User: The target is an MliC family protein from Paracoccaceae.

Target sequence: MKRTISSAILLALSSSAALADTSLSVGLQLVDAQLTTSTYACGEIPSIEVRYVLSGAESLALVPVEDEQRIFVQVVAASGARYVSGQYEWWVKGEDGMLTDLIAEDRLMTCEAES

Starting nanobody, numbered sequentially rather than by an antibody scheme: ELQLVESGGGLVQAGGSLTVSCAASGSTKGIISMGWSRQAPGKERELVAEIKVSGRTNYADTVKGRFTISRDNAKNTLYLQMNSLKPEDTAMYYCAAKAFSPGGDSEYTYWGQGTQVTVSG

Predicted starting complex, target first:
Amino acid sequence: MKRTISSAILLALSSSAALADTSLSVGLQLVDAQLTTSTYACGEIPSIEVRYVLSGAESLALVPVEDEQRIFVQVVAASGARYVSGQYEWWVKGEDGMLTDLIAEDRLMTCEAES
Amino acid sequence: ELQLVESGGGLVQAGGSLTVSCAASGSTKGIISMGWSRQAPGKERELVAEIKVSGRTNYADTVKGRFTISRDNAKNTLYLQMNSLKPEDTAMYYCAAKAFSPGGDSEYTYWGQGTQVTVSG
Repeated sequence: MKRTISSAILLALSSSAALADTSLSVGLQLVDAQLTTSTYACGEIPSIEVRYVLSGAESLALVPVEDEQRIFVQVVAASGARYVSGQYEWWVKGEDGMLTDLIAEDRLMTCEAES
Repeated sequence: ELQLVESGGGLVQAGGSLTVSCAASGSTKGIISMGWSRQAPGKERELVAEIKVSGRTNYADTVKGRFTISRDNAKNTLYLQMNSLKPEDTAMYYCAAKAFSPGGDSEYTYWGQGTQVTVSG
């Protein structure tokens, strides 16, 4: 008697699981920002598009990782431009780029700008 | 670790053609380009052809129009097709690979042992 009632209530609550899903929108106004898009060939996988947003001394890169767009923030580098997002690193030097999983220490993609 | 083994060298008549091959074994993760360098006796090593991960190719002026670099990713093999061969093409031909270097300049650091190409006549 106790388990059946509790299970039915939990099933009703699971049908309302959408109440735990929220979406948030954040609008940012970037003064004097520039947007640049580069297409990279990464071996035999489909080309990726990386979008760079330059705003003052800050720089962002929008990089697809496993078919999800991620926001990468530029960090200090001895050479080239180094961007990080959580465990991932996107590092570009000239026309060359590399995506790395810093936790797994795995080089996910080695890329070259197409133009 | 990436290992490179060349094959297909030999003796060929001037005006003839030859294809040399480079079998790559091990991981190619982090490799931004592969290429062919040659060294004749008493001369410095010269990069004659390279192919980038995008498929874009570059050639030394001395071989442009005569040599073609290509890559078969399924076989992990790099090729150099050499046409209209001249006696001055006689050299040891080395397969090479360049890895992305985040902290410094990217350079060719993986090398095979080489295959001899001799052009007579």

Expert: The complex structures and the binding effects judged from them are all computed, not measured.

User: Is the nanobody mutant with p.Arg56His and p.Phe100Ile worth pursuing for binding?

Expert: No, it is predicted to bind worse. CDR2 loses a dependable positive charge and CDR3 an aromatic ring, but neither design docks reliably, so contacts cannot explain the drop. The starting design remains the reference, meaning the best so far.

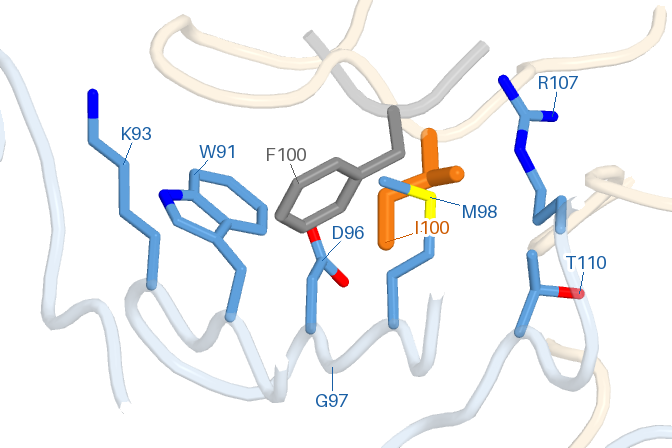
Close-up of p.Phe100Ile, with the old side chain gray, the new one orange and target residues, including Trp91, Asp96 and Met98, blue. The close-ups each come from a single predicted structure, whose polar contacts are dashed; the text goes by what most predictions agree on, which may be fewer bonds.

User: In what direction, if any, would p.Gly103Leu move binding?

Expert: Predicted binding stays about where it is. The new CDR3 leucine only grazes the target's Ala78, Ser79, Trp91 and Lys93, perhaps burying too little surface to matter. The reference has no trustworthy placement for comparison, and the replacement is not kept.

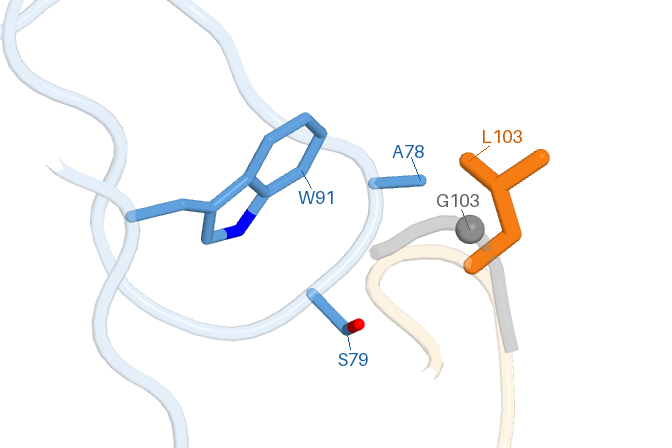
The p.Gly103Leu replacement with target Ala78, Ser79 and Trp91.

User: Characterise the binding outcome of p.Ser54Tyr with p.Phe100Tyr.

Expert: Impaired binding is predicted. A small CDR2 residue becomes a bulky aromatic, and the CDR3 ring gains a hydroxyl. The docking is uncertain before and after, so the cause is unclear, and neither replacement is carried forward.

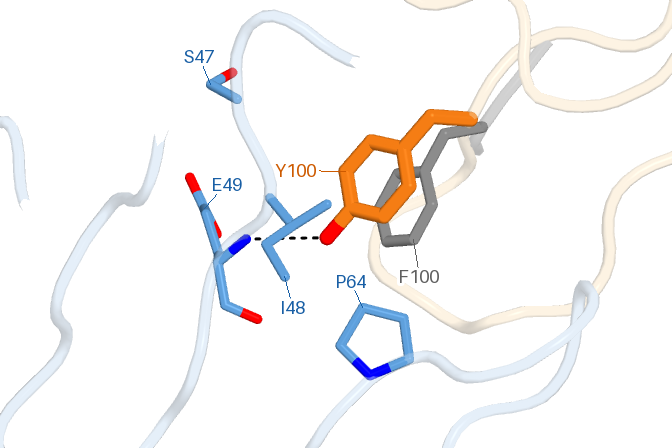
The p.Phe100Tyr replacement with target Ser47, Ile48, Glu49 and Pro64, the old binder laid onto the new pose.

User: Is p.Lys52Arg worth pursuing?

Expert: Yes, it is predicted to bind better. The nanobody, previously without a reliable placement, now has one in which Arg52 of CDR2 forms salt bridges with the target's Asp96 and Glu112 and rests against Glu112. Lysine is also positive, so the advantage probably comes from arginine's broad guanidinium group, which can engage two carboxylates at once. This mutant becomes the reference.

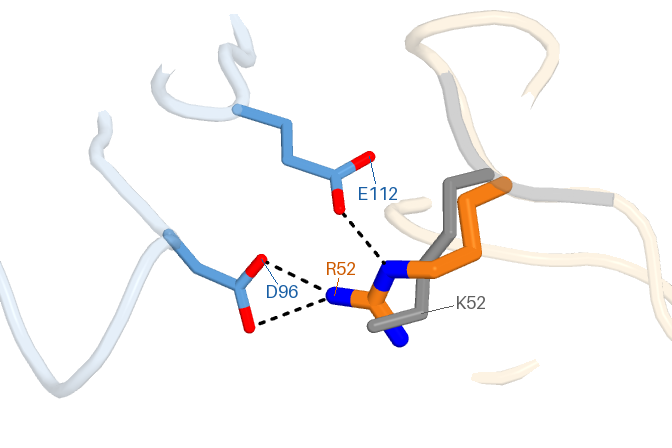
The p.Lys52Arg replacement with target Asp96 and Glu112.

User: Which way, if any, would p.Ile32His with p.Gly103Ser move binding?

Expert: Sharply downward, in the prediction. In the reference, Ile32 of CDR1 lies against the target's Asp96, while the binder's Gly103 skims target Ala78, Ser79 and Trp91. The mutant has no dependable placement. A polar ring may substitute poorly for isoleucine, but the two effects cannot be separated. The reference stands.

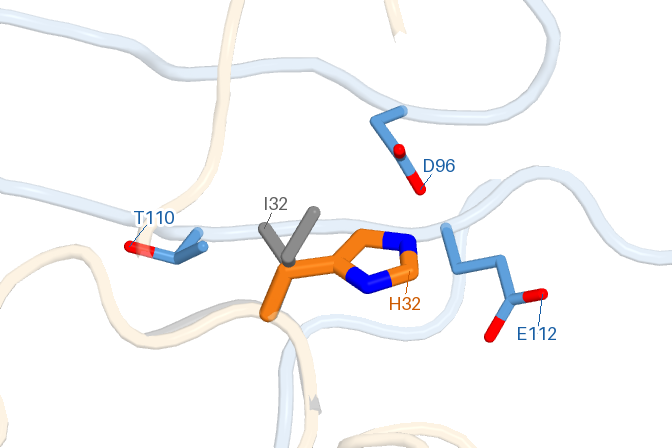
The p.Ile32His replacement with target Asp96, Thr110 and Glu112, the mutant laid onto the earlier pose.

User: What is the binding outcome of p.Lys29Phe with p.Gly30Ile?

Expert: Predicted binding is severely impaired. In the reference's CDR1, Lys29 forms a salt bridge with target Asp106 and leans on target Arg107, and Gly30 makes a backbone hydrogen bond to target Thr110. The mutant no longer docks convincingly. Phenylalanine cannot form that bridge, and isoleucine may restrict the loop, so either could be responsible. Both are dropped.

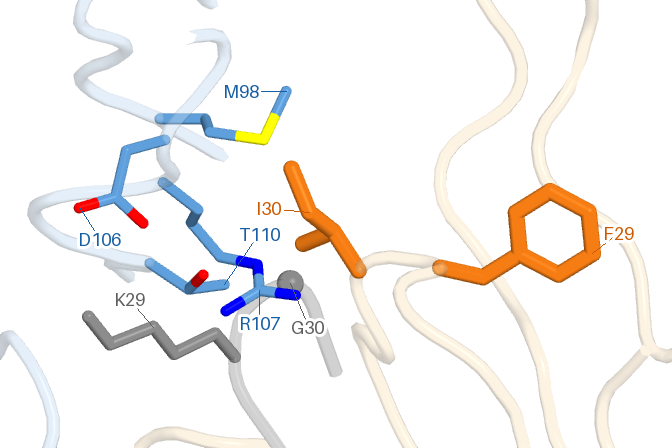
The p.Lys29Phe and p.Gly30Ile replacements with target Met98, Asp106, Arg107 and Thr110.

User: Is the p.Ser101Asp mutant worth taking further?

Expert: Yes, it is expected to bind better. Neither serine nor aspartate at this CDR3 position touches the target consistently, so contacts do not explain the gain. An effect on the loop's shape or charge is possible. The new reference carries Arg52 and Asp101.

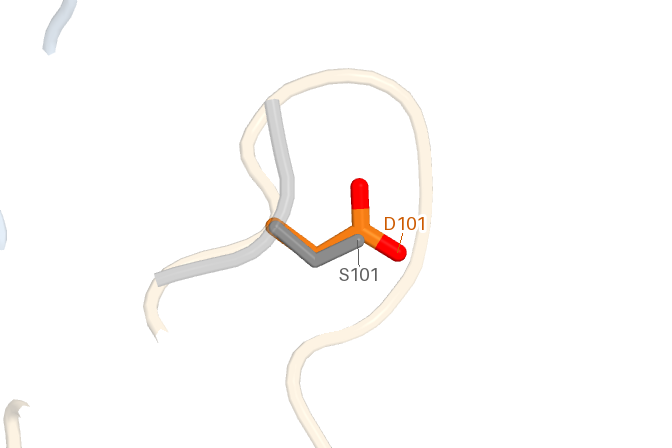
The p.Ser101Asp replacement, with no target residue near enough to draw.

User: In what direction, if any, does p.Arg56Gln shift binding?

Expert: Far downward, as modelled. Arg56 in CDR2 forms salt bridges with the target's Glu95 and Glu112, whereas glutamine only brushes Glu112. This acidic patch seems to need the charge and reach that a shorter, neutral amide lacks. The reference keeps Arg56.

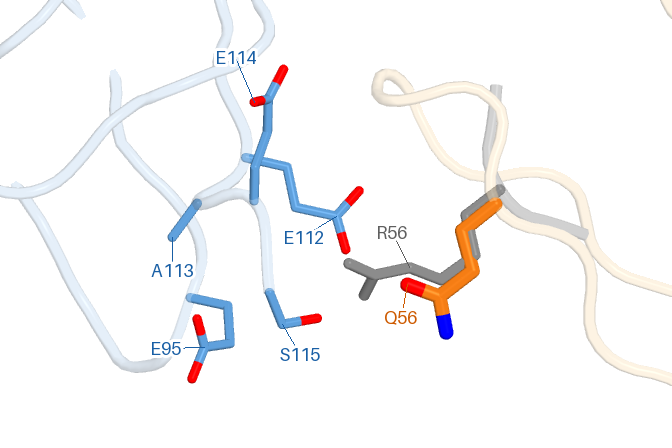
The p.Arg56Gln replacement with target residues including Glu95, Glu112 and Glu114.

User: Characterise the outcome of p.Gly103Leu on the current reference.

Expert: Predicted binding is essentially unchanged. Where glycine makes glancing contact with target Ala78, Ser79 and Trp91, leucine settles against Trp91, and the binder's Pro102 gains a backbone hydrogen bond to target Lys93. The added contacts bring no clear benefit, so the reference stays.

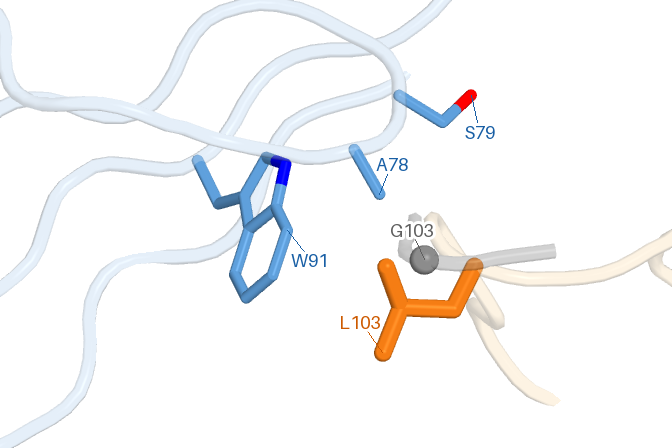
The p.Gly103Leu replacement beside target Ala78, Ser79 and Trp91.

User: Is p.Pro102Ala worth pursuing for binding?

Expert: No, it is predicted to bind worse. Alanine preserves proline's backbone hydrogen bond to target Ser79 and its packing against target Trp91. Nearby in CDR3, Asp101 gains a backbone hydrogen bond to target Lys93, but Phe100 loses contact with target Val92. Proline's ring plausibly holds the loop in a useful shape, and it is retained.

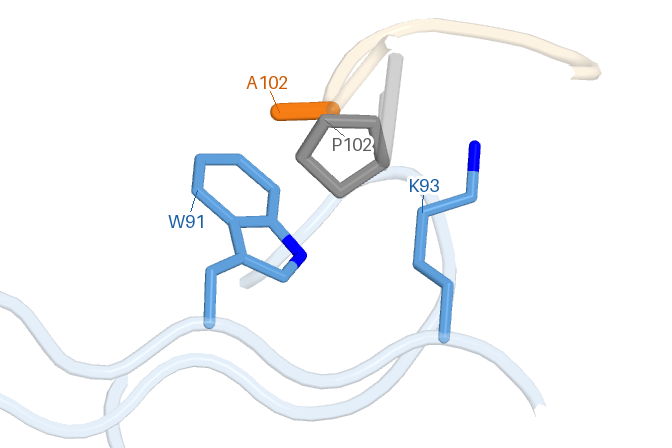
The p.Pro102Ala replacement with target Trp91 and Lys93.

User: Where, if anywhere, would p.Ile32Val with p.Gly103Asp take binding?

Expert: Modelled binding stays roughly level. Valine rests on target Asp96 as isoleucine does, suggesting that a slightly smaller branched side chain fits. The binder's Asp103 lies against target Trp91, which glycine hardly reaches, and its Pro102 gains the backbone hydrogen bond to target Lys93. Opposing effects could be cancelling, and neither replacement is kept.

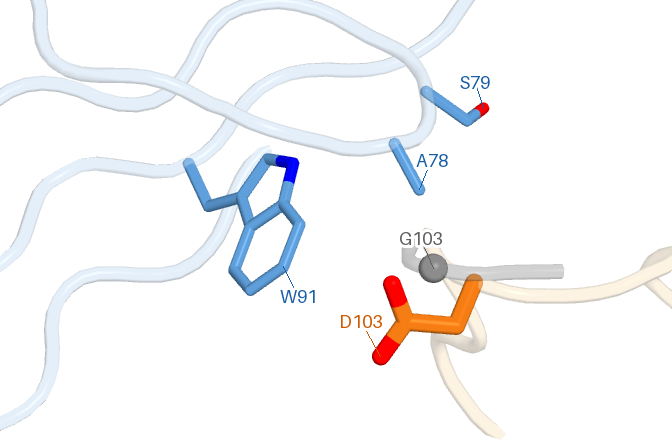
The p.Gly103Asp replacement with target Ala78, Ser79 and Trp91.

User: Describe the binding outcome of p.Gly30Tyr.

Expert: Greatly impaired binding is predicted. Glycine's backbone hydrogen bond to target Thr110 disappears, and tyrosine lies against target Arg107 instead. Together with the earlier double mutant containing Ile30, this suggests that CDR1 needs glycine's small size or flexibility to approach the target strand. The reference keeps Gly30.

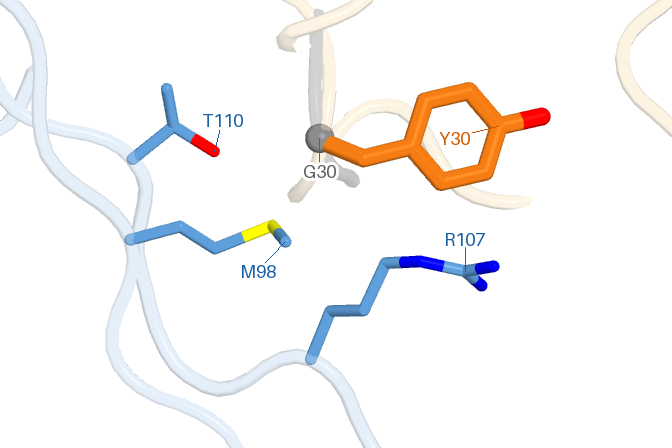
The p.Gly30Tyr replacement with target Met98, Arg107 and Thr110.

User: Does p.Val53Leu merit pursuing?

Expert: No, it is predicted to bind far worse. Val53 in CDR2 nestles against the target's Thr110, Cys111 and Glu112. Leucine still packs against the first two and makes a backbone hydrogen bond to the third, but framework Asn73 loses its hydrogen bond and packing with target Glu44. The longer side chain may nudge the nanobody out of position. It is not adopted.

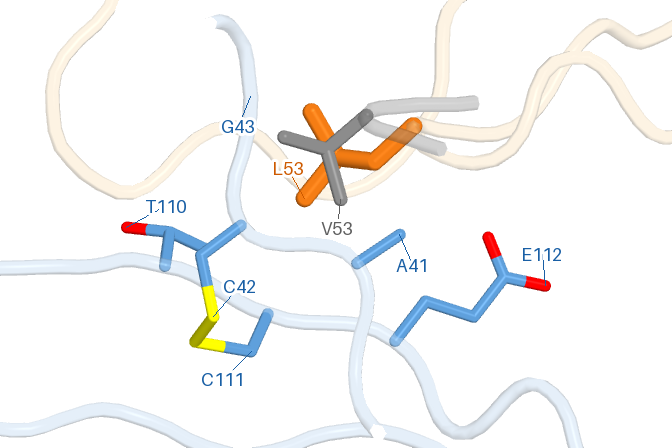
The p.Val53Leu replacement with target residues including Thr110, Cys111 and Glu112.

User: In what direction, if any, would p.Val53Thr move binding?

Expert: Downward, by prediction. Threonine contacts target Cys42 in place of valine's partners, Thr110, Cys111 and Glu112. It has nearly valine's shape but swaps a methyl for a hydroxyl. Alongside the larger loss with leucine, this suggests that both compact size and nonpolar character matter here. Valine stays.

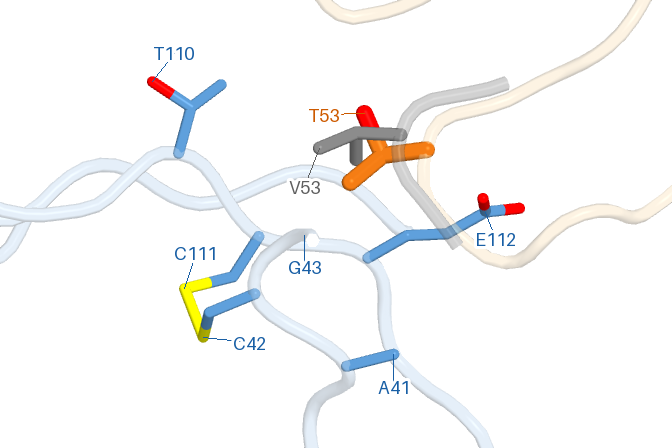
The p.Val53Thr replacement with target residues including Cys42, Thr110 and Cys111.

User: Characterise the binding outcome of p.Gly103Glu with p.Ser106Asp.

Expert: Improved binding is predicted, and this mutant becomes the reference. In CDR3, Glu103 turns glycine's faint contact into packing against target Trp91. The binder's Pro102 gains a backbone hydrogen bond to target Lys93, while its Phe100 loses packing and its Gly104 a backbone hydrogen bond with that lysine. The binder's Ser106 has no consistent contact, and the aspartate replacing it sits near target Asp96, a pairing that would normally repel.

These contacts do not fully explain the gain, since the mutants with leucine or aspartate at 103 gain the same Trp91 packing and hydrogen bond without predicted benefit. Neither replacement can be credited alone.

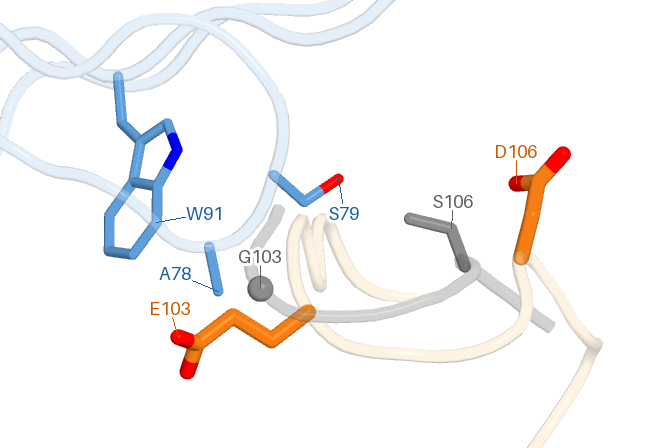
The p.Gly103Glu and p.Ser106Asp replacements with target Ala78, Ser79 and Trp91.

User: Is the p.Arg52Tyr mutant worth pursuing?

Expert: No, it is expected to bind much worse. Tyrosine still rests on target Glu112, but arginine's salt bridges to target Asp96 and Glu112 are gone. The binder's Val53 also loses contact with target Thr110, and the binder's Asp106 no longer lies near target Asp96. Given the result with lysine too, the position appears to need both arginine's charge and its geometry. The reference is unchanged.

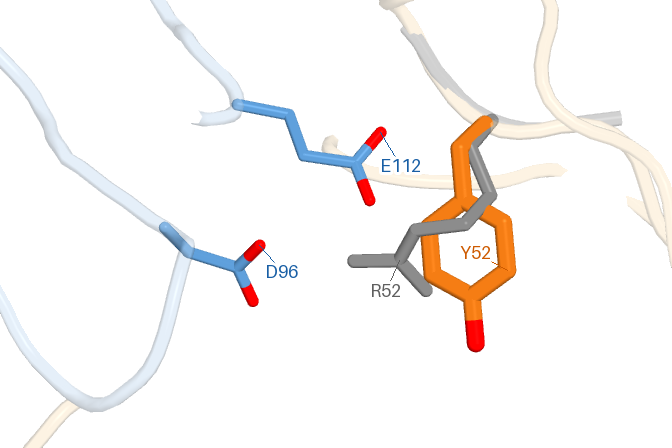
The p.Arg52Tyr replacement with target Asp96 and Glu112.

User: Which way, if any, would p.Ser54His move binding?

Expert: Steeply downward, in the prediction. Ser54 in CDR2 touches target Glu112 and hydrogen-bonds to it. Histidine bonds instead to the backbone of target Ala41 and Thr110, and presses against Ala41, Cys42, Gly43 and Glu112. Meanwhile the binder's Val53 loses its packing with target Thr110 and Cys111, and its Asn73 loses the hydrogen bond to target Glu44. The ring seems to make its contacts at its neighbours' expense, and serine stays.

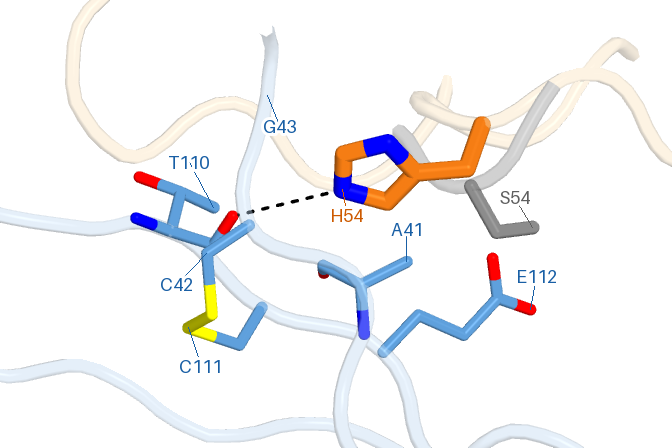
The p.Ser54His replacement with target residues including Ala41, Thr110 and Glu112.

User: Which design ranks highest overall, and what does this target want from a binder?

Expert: The best design carries p.Lys52Arg, p.Ser101Asp, p.Gly103Glu and p.Ser106Asp. It is predicted to bind far better than the start, with a confidently modelled interface.

Its sequence is: ELQLVESGGGLVQAGGSLTVSCAASGSTKGIISMGWSRQAPGKERELVAEIRVSGRTNYADTVKGRFTISRDNAKNTLYLQMNSLKPEDTAMYYCAAKAFDPEGDDEYTYWGQGTQVTVSG

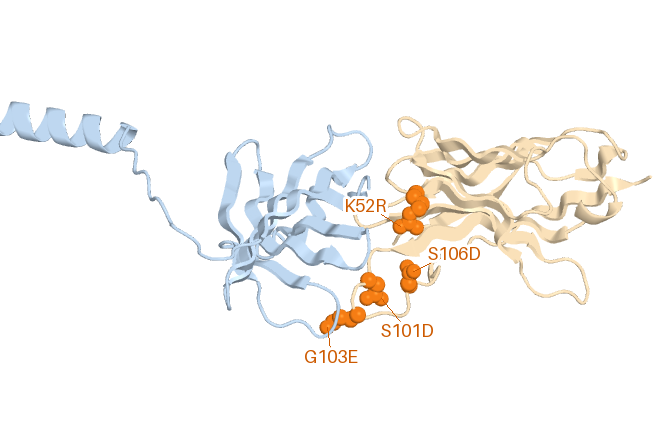
The whole final complex, with the target pale blue, the binder pale orange and side chains that differ from the start as orange spheres.

The predictions favor arginines at binder positions 52 and 56, facing the target's acidic Glu95, Asp96 and Glu112. Between them, they favor a compact, nonpolar valine at 53 against target Thr110 and Cys111, and a small serine at 54 bonding to target Glu112. Framework Asn73 adds a hydrogen bond to target Glu44.

In CDR1, they favor Gly30 for its backbone bond to target Thr110. Lys29, paired with target Asp106, and isoleucine or valine at 32 also look suitable, though that evidence comes from double mutants.

In CDR3, the favored design lays an aromatic Phe100 across target Trp91, Val92 and Asp96 through Met98, with a rigid Pro102 against target Trp91 and Lys93. Aspartate at binder position 101 and the acidic pair at 103 and 106 improve predicted binding for reasons the contacts leave open.

The predictions argue against removing either CDR2 arginine, adding bulk at binder positions 30, 53 or 54, making 53 polar, or giving up the proline at 102. New contacts are no guarantee of better predicted binding, especially when they displace existing ones.